# Antibody variants against a Hymenobacter HEPN domain-containing protein

Our target was a HEPN domain-containing protein from Hymenobacter: MLKADHIRYWKETAESDWLAAHDLFRANRHLQCLFFAHLTIEKLSKAHWVQDNVDDHPPRTHNIIRLWTATQLVASADHENTAADLNRFQLEGRYPDYQQVVSQQATEQYTRSLLQEAESLRLWLLSKLP

Our starting antibody Fv, numbered sequentially along each chain, was: VH: QVQLQESGPGLVKPSETLSLTCTVSGFSIGDDYWHWVRQAPGKGLEWLGVIYAEERTRYNTPFTSRLTISVDTSKNQFSLKLSSVTAADTAVYYCARTDELGDVHWGQGTLVTVSS VL: EIVLTQSPDFQSVTPKEKVTITCRASQSVGHKLHWYQQKPDQSPKLLIKHATTLESGIPSRFSGSGSGTDFTLTINSLEAEDAATYYCQQGLYSNITFGQGTKLEIK

Folding the sequences together gives this model.
């Protein structure tokens, strides 16, 4: 598989997750909406990692900020803050106690605001990929 | 339970470097966000900067030329150095932590006076 | 830079009154606005995060509202222990700014 095929794979699966995030928002599933918003940005960040490194297999980390450290991305403070907010909604491997705490933070208004910020970050990441 | 304790000299001469350490107990320094915040006497809170992801830093704009924040993982501490201090740098200095849940934990604060 | 402007700077209040403190941001912060209480010689204490979410252990007489640029902290039926300085904050991770503070005193 060529490097370009790996990048396309990450971009395409991120798009699918972004569509899922919006479906979940319309269904009032705010915690799950933000989980898929995080996953979208993580996958686009992995596409950047593949673009900027010799290896085609990005680290297994779910931390968006750590992924960016090995890329050419120079994120604004606003985009880093959005990524840090999204990292809280990485739910894979988390026990229900954690999910219950972050679910209380994910009100409709909070979710709408963070989703708008995630859209800005998503578009920025896409603008710097082929 | 995570606790943060500031330490360092309470008096610093003008033009010298203010140096403070925050000792973290009950938790290892890791992926959290580790801040310095200060408060001049009778004044409000002023964010100085943060260290995160082990070595990345961001500093408040007025301090970018004078401020260094660093971490010593072997001692579970992070530190502030503010160079070329003046009387305007007299303040209570707080260390603080933003955890992965977005909750903020504060140290007790330490007064640093800049005077001859 | 996002500037937070609180109103009023100072208020002398009678116990059991309703108190309202406002915070205006120079540009939209969505719901990412937080409120702190600071008593003399103490560290700041988080009251409300993300504009409306009451922090665990904080009395229900405290509430927050607003979004975008205009935010309000409300204390229903003020208690003597609520005499303190109150700060709004935007940001949690970097480029954090605070309002100038609102000092509440008991008459």
């Amino acid at each position: 598989m060529l490097k370009a095929d790996h990048i396309r794979y990450w971009k395409e699966t991120a798009e699918s997750d972004w569509l899922a995030a919006h479906d979940l928002f319309r269904a009032n599933r705010h915690l799950q909406c933000l989980f898929f918003a995080h996953l979208t940005i993580e996958k686009l960040s992995k596409a950047h990692w593949v673009q900027d490194n010799v290896d085609d297999h990005p680290p297994r980390t779910h931390n968006i900020i750590r992924l960016w450290t090995a890329t050419q991305l120079v994120a604004s403070a606003d985009h880093e803050n959005t990524a840090a907010d999204l990292n809280r909604f990485q739910l894979e491997g988390r026990y229900p106690d954690y999910q219950q705490v972050v679910s209380q933070q994910a009100t409709e208004q909070y979710t709408r605001s963070l989703l708008q910020e995630a859209e800005s970050l998503r578009l920025w990441l896409l603008s710097k990929l082929p | 339970q995570v606790q943060l304790q500031e330490s360092g000299p309470g008096l610093v001469k003008p033009s010298e470097t203010l140096s403070l350490t925050c000792t973290v107990s009950g938790f290892s320094i890791g992926d959290d966000y580790w801040h310095w915040v200060r408060q001049a006497p009778g004044k409000g809170l002023e964010w100085l900067g943060v260290i995160y992801a082990e070595e990345r830093t961001r500093y408040n704009t007025p301090f970018t030329s004078r401020l260094t924040i660093s971490v010593d993982t072997s001692k579970n501490q992070f530190s502030l150095k503010l160079s070329s201090v003046t009387a305007a740098d007299t303040a209570v200095y707080y260390c603080a932590r933003t955890d992965e849940l977005g909750d903020v934990h504060w140290g007790q604060g330490t007064l640093v006076t800049v005077s001859s | 830079e996002i500037v937070l402007t609180q109103s009023p700077d100072f208020q002398s209040v009678t116990p059991k009154e309703k108190v309202t403190i406002t915070c205006r941001a120079s540009q939209s912060v969505g719901h990412k606005l937080h409120w702190y209480q600071q008593k003399p010689d103490q560290s700041p204490k988080l009251l409300i995060k993300h504009a409306t979410t009451l922090e665990s252990g904080i009395p229900s007489r405290f509430s927050g509202s607003g979004s975008g640029t205009d935010f309000t902290l409300t204390i229903n039926s003020l208690e003597a222990e609520d005499a303190a300085t109150y700060y709004c904050q935007q940001g949690l991770y970097s480029n954090i700014t605070f309002g100038q503070g609102t000092k509440l005193e008991i008459k």

All structures and binding outcomes here were computed predictions, not measurements.

## 1. VL Ser94 to Val

VL Ser94 to Val was predicted to favor binding. In CDR-L3, serine had hydrogen-bonded to target Asn81 through both backbone and side chain. Valine kept the backbone bond and settled against target Ala77, suggesting that nonpolar contact was worth more here than the hydroxyl. This variant became the parent sequence.

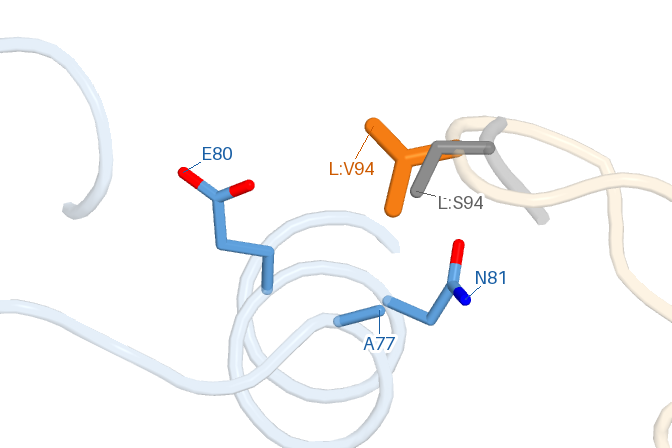
VL Ser94 to Val, with the old side chain gray, the new one orange, and target Ala77, Glu80 and Asn81 blue. Here and below, any dashes link polar atoms that lie close in one sampled model; the text counts only contacts that most of the models share.

## 2. VH Arg58 to Met

When VH Arg58 to Met was introduced, the modelled complex was far weaker. This CDR-H2 arginine had touched target Ala77, hydrogen-bonded to the Ala75 backbone and formed a salt bridge with Glu80. The variant could not be placed reliably, but methionine's inability to replace those polar bonds offered a likely explanation.

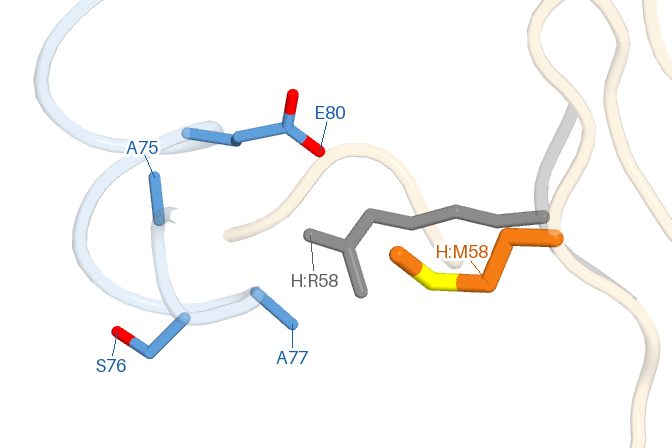
VH Arg58 to Met, overlaid on the parent's pose beside target Ala75, Ala77 and Glu80.

## 3. VH Tyr33 to Leu

Our summary for VH Tyr33 to Leu was a large predicted setback. The CDR-H1 tyrosine had rested against target Ala84. With no trustworthy structure for the variant, we could only suppose that a shorter, branched side chain was a poor substitute for the ring.

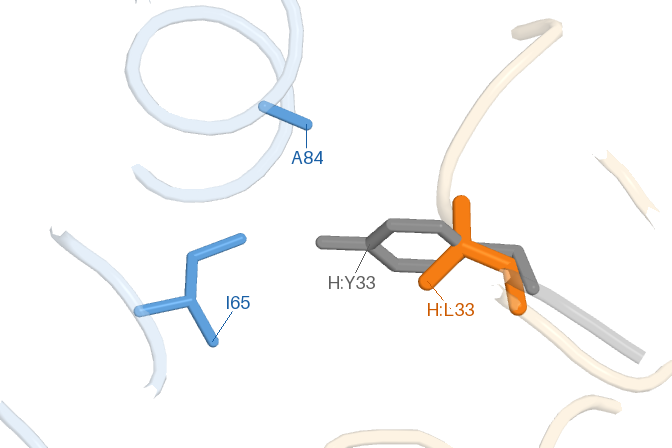
VH Tyr33 to Leu, with target Ile65 and Ala84.

## 4. VL Lys32 to Asn

With VL Lys32 to Asn, the antibody was expected to bind much less strongly. This CDR-L1 lysine had lain against target Asn81 and Glu117, pairing with the latter's charge. Asparagine, shorter and neutral, presumably lost that salt bridge, although its binding geometry remained uncertain.

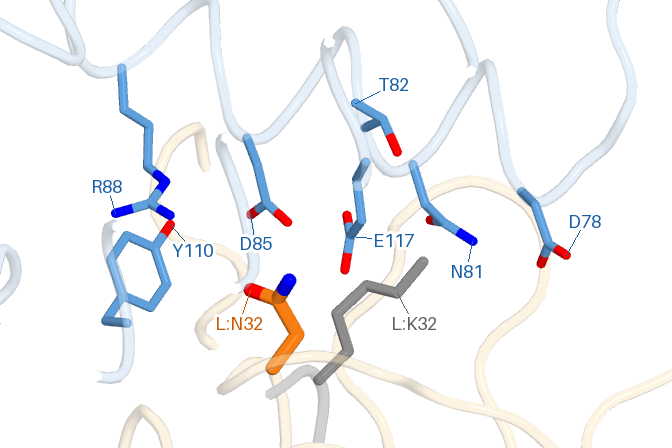
VL Lys32 to Asn, superimposed on the parent's pose near target Asn81, Asp85 and Glu117.

## 5. VL Lys32 to Pro

Next came VL Lys32 to Pro, whose computed binding was weaker than that of the parent sequence. Proline gave up the contacts with target Asn81 and Glu117 and only grazed Asp85, while neighboring VL His31 shifted from target Gln109 to Leu114. Both replacements thus pointed to a need for lysine's reach and charge, and lysine stayed.

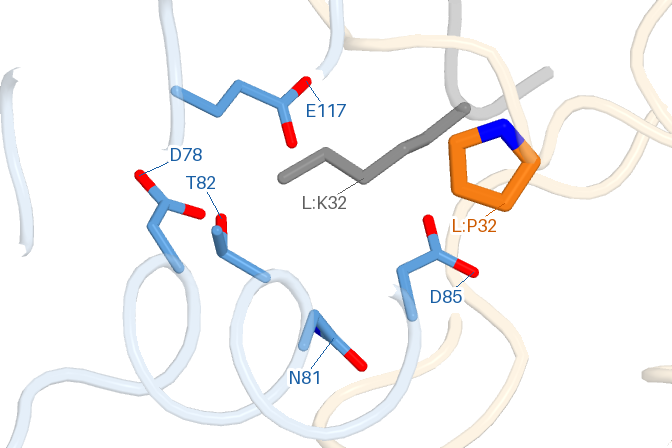
VL Lys32 to Pro, with target Asn81, Asp85 and Glu117.

## 6. VH Leu101 to Phe

Predicted affinity for VH Leu101 to Phe stayed about the same. In CDR-H3, leucine had contacted target Tyr98 and Val101, whereas phenylalanine met only Tyr98. Either hydrophobic side chain apparently served beside that ring, and the parent sequence kept leucine.

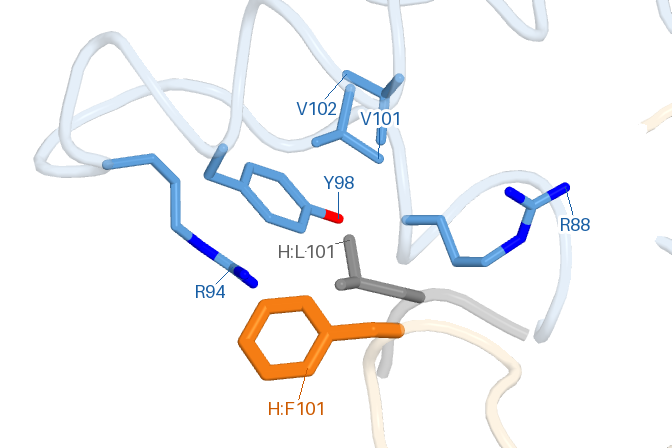
VH Leu101 to Phe, with target Tyr98 and Val101.

## 7. VL Val94 to Arg

VL Val94 to Arg was predicted to be highly unfavorable for binding. Valine had sat against target Ala77, its backbone bonded to target Asn81. No dependable arrangement emerged for arginine. Perhaps a long, charged side chain could not fit where the smaller serine and valine had.

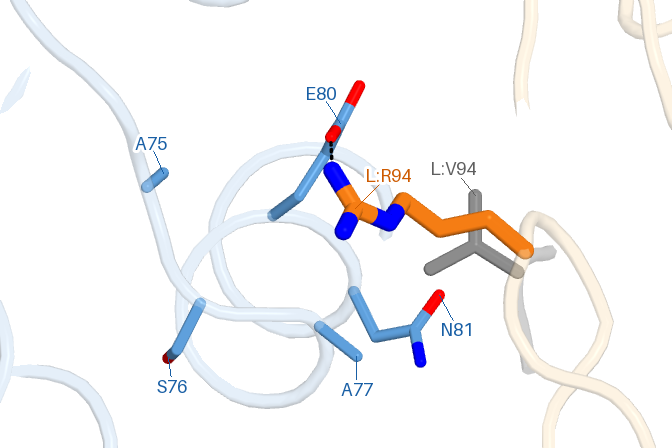
VL Val94 to Arg, with target Ala77, Glu80 and Asn81.

## 8. VL Tyr93 to Asn

When VL Tyr93 to Asn was introduced, the predicted complex was much weaker. This CDR-L3 tyrosine had stretched along a target helix, covering Asn81, Ala84 and Asp85 and hydrogen-bonding to Asp85 and Arg88. The variant's placement was unresolved, but asparagine probably offered too little surface and reach for that job.

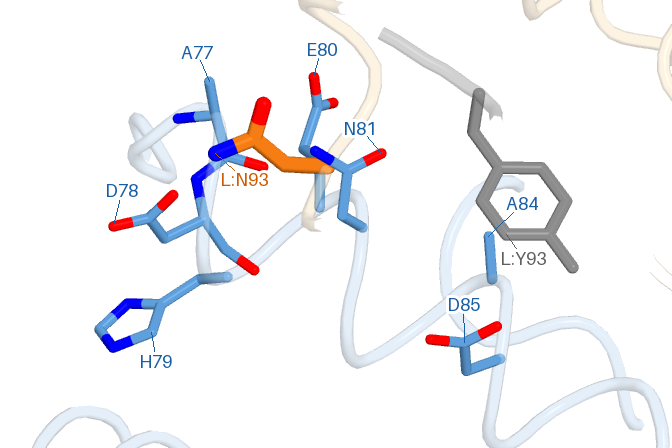
VL Tyr93 to Asn, overlaid on the parent's pose beside target Asn81, Ala84 and Asp85.

## 9. VH Tyr52 to Ile

VH Tyr52 to Ile amounted to a roughly neutral change in predicted binding. The CDR-H2 tyrosine had leaned on target Ile65 and Glu80 and hydrogen-bonded to the latter; isoleucine merely brushed Glu80.

Elsewhere, VH Tyr33 gained a hydrogen bond to target Glu80, VL His50 bonded to target Asp85, and VL Thr53 met target Gln105. Meanwhile, VH Glu54 lost its salt bridge to target Arg66, VH Arg58 its packing against target Ala77, and VH Glu100 its packing against target Tyr98. These shifts seemed to cancel, and tyrosine stayed.

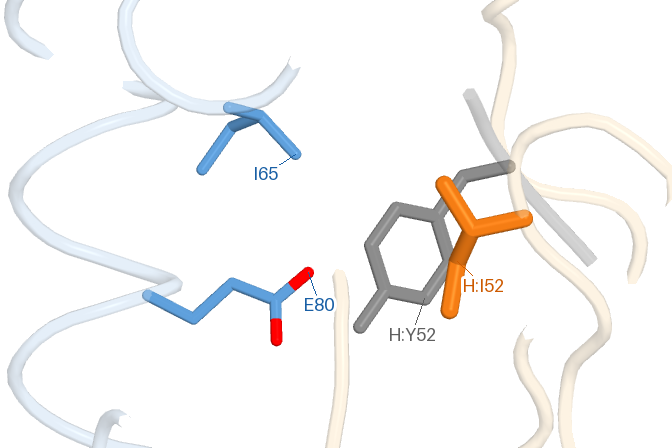
VH Tyr52 to Ile, with target Ile65 and Glu80.

## 10. VL His31 to Met

With VL His31 to Met, the antibody was expected to bind more strongly. At this CDR-L1 position, both residues touched target Gln109, Tyr110 and Ser113 and made a backbone hydrogen bond to Ser113. Elsewhere, VL His50 gained a hydrogen bond to target Asp85, while VL Tyr93 lost its bond to target Arg88. Flexible methionine may have fitted better, but the contacts gave no clear explanation. The mutation joined the parent sequence.

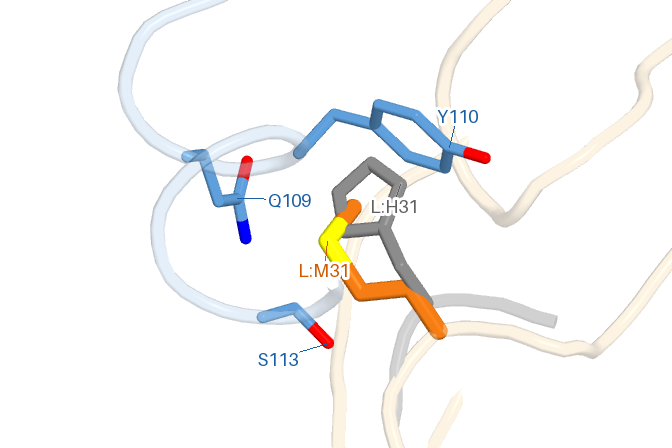
VL His31 to Met, with target Gln109, Tyr110 and Ser113.

## 11. VL Val94 to Ser

Then came VL Val94 to Ser, whose modelled binding was weaker than that of the parent sequence. Serine preserved the backbone bond to target Asn81 but lost the contact with Ala77. This reversal supported our earlier reading that a small nonpolar side chain suited the spot, and valine remained.

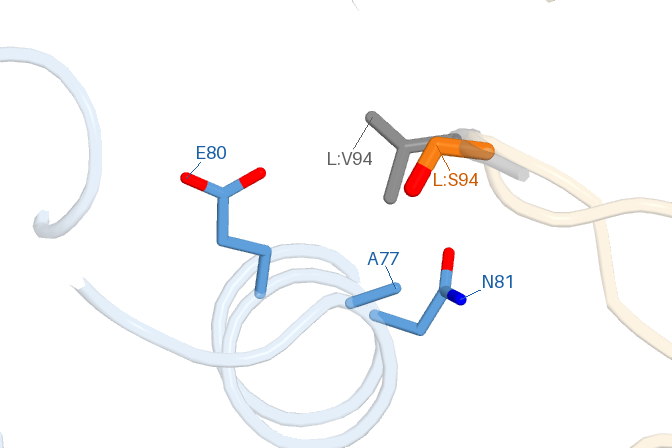
VL Val94 to Ser, with target Ala77, Glu80 and Asn81.

## 12. VH Arg56 to Lys

Predicted affinity for VH Arg56 to Lys was essentially unchanged. Both side chains formed a salt bridge from CDR-H2 to target Glu80, so positive charge seemed to matter more than the group carrying it. The parent sequence retained arginine.

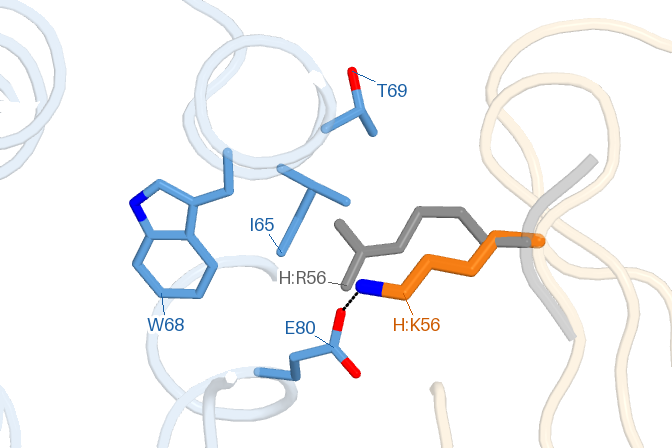
VH Arg56 to Lys, with target Trp68, Thr69 and Glu80.

## 13. VH Gly102 to Glu

VH Gly102 to Glu was computed to be unfavorable for binding. The CDR-H3 glycine had scarcely reached target Arg88. Glutamate pressed against that arginine and formed a salt bridge, but also brought negative charge close to target Asp85. That aspartate gained a salt bridge with VL Lys32, yet lost its hydrogen bonds to VL His50 and VL Tyr93, along with the tyrosine's packing. Repulsion and disruption plausibly outweighed the new pairings.

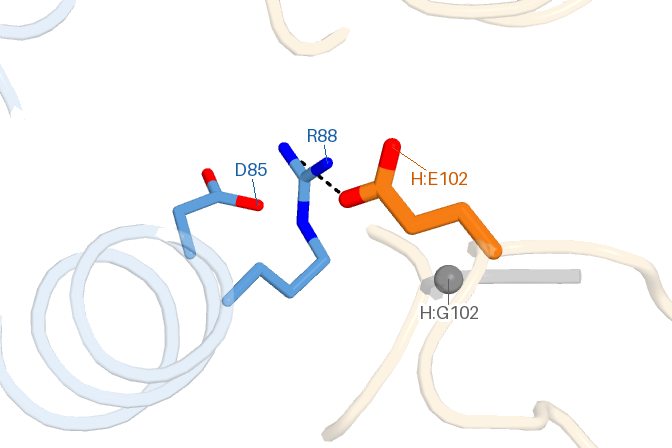
VH Gly102 to Glu, with target Asp85 and Arg88.

## 14. VH Glu100 to His

When VH Glu100 to His was introduced, the modelled complex was far weaker. This CDR-H3 glutamate had formed a salt bridge with Arg94, in a target loop, and rested against target Tyr98. Losing the negative charge was a likely cause, though we had no reliable structure of the variant to check.

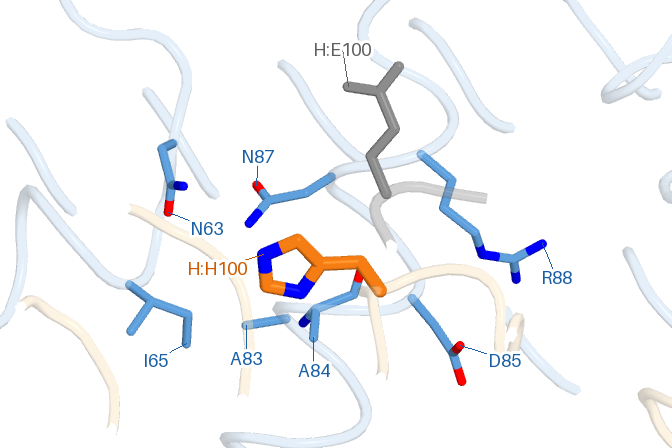
VH Glu100 to His, superimposed on the parent's pose near target Ala84, Asn87 and Arg88.

## 15. VL Ile96 to Ala

Our summary for VL Ile96 to Ala was a predicted improvement. Neither residue at this CDR-L3 position made lasting contact with the target. However, VH Tyr33 now touched target Ile65, and VL Lys32 gained hydrogen bonds to target Thr82 and the Asp78 backbone. Removing bulk may have let the surrounding loops settle differently. Alanine was carried into the parent sequence.

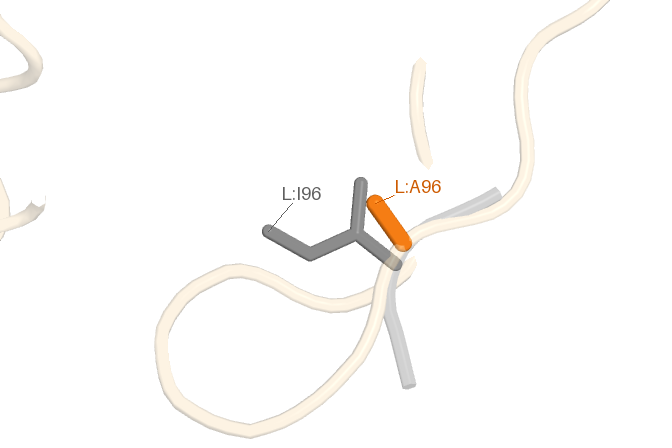
VL Ile96 to Ala, with no target residue near enough to draw.

## 16. VH Ala53 to Tyr

With VH Ala53 to Tyr, the antibody was expected to bind about as strongly as before. In CDR-H2, alanine had only skimmed target Ile65, Arg66 and Thr69. Tyrosine lay against target Asn63, Ile65 and Arg66 and hydrogen-bonded to Asn63. The contacts did not explain why this brought no benefit, and alanine stayed.

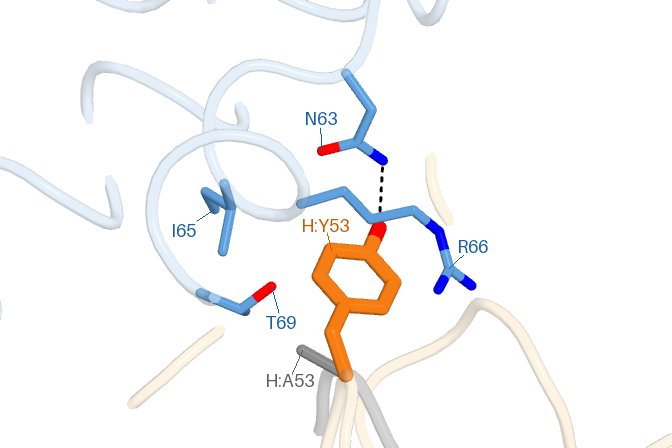
VH Ala53 to Tyr, with target Asn63, Ile65, Arg66 and Thr69.

## What this target wanted from a binder

The best design came from variant 15 and combined VL Ser94 to Val, VL His31 to Met and VL Ile96 to Ala. Its predicted binding was far better than the starting antibody's, and its interface was modelled with confidence.

Its sequence was: VH: QVQLQESGPGLVKPSETLSLTCTVSGFSIGDDYWHWVRQAPGKGLEWLGVIYAEERTRYNTPFTSRLTISVDTSKNQFSLKLSSVTAADTAVYYCARTDELGDVHWGQGTLVTVSS VL: EIVLTQSPDFQSVTPKEKVTITCRASQSVGMKLHWYQQKPDQSPKLLIKHATTLESGIPSRFSGSGSGTDFTLTINSLEAEDAATYYCQQGLYVNATFGQGTKLEIK

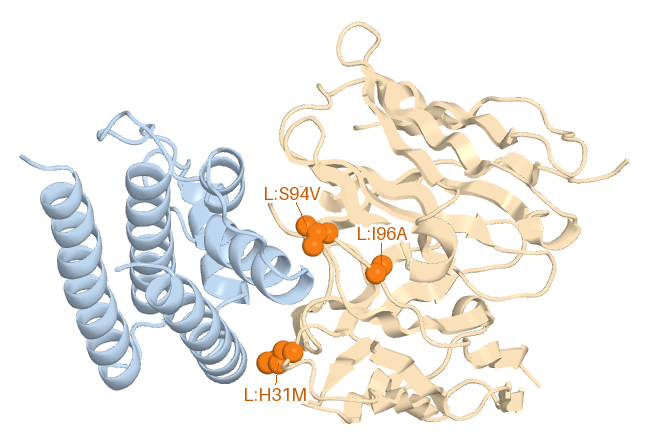
The whole final complex, with the target pale blue, the binder pale orange and side chains differing from the start as orange spheres.

So what did the predictions favor? First, they favored long, positive side chains facing the target's acids: VH Arg58 and either arginine or lysine at VH 56 toward target Glu80, and VL Lys32 toward target Asp78 and Glu117. They also preferred glutamate to histidine at VH 100, although its salt bridge to target Arg94 was not evident in the final model.

Second, they favored tyrosine rings at VH 33 and VL 93 against the target's helices, compact valine at VL 94 beside target Ala77, methionine at VL 31 near target Tyr110, and small alanine at VL 96, away from direct contact. VH 52, 53 and 101 tolerated the substitutions tried.

Finally, they argued against removing the charges at VH 58, VH 100 or VL 32, shrinking the tyrosines at VH 33 or VL 93, putting bulky arginine at VL 94, or adding an acid at VH 102 beside target Asp85.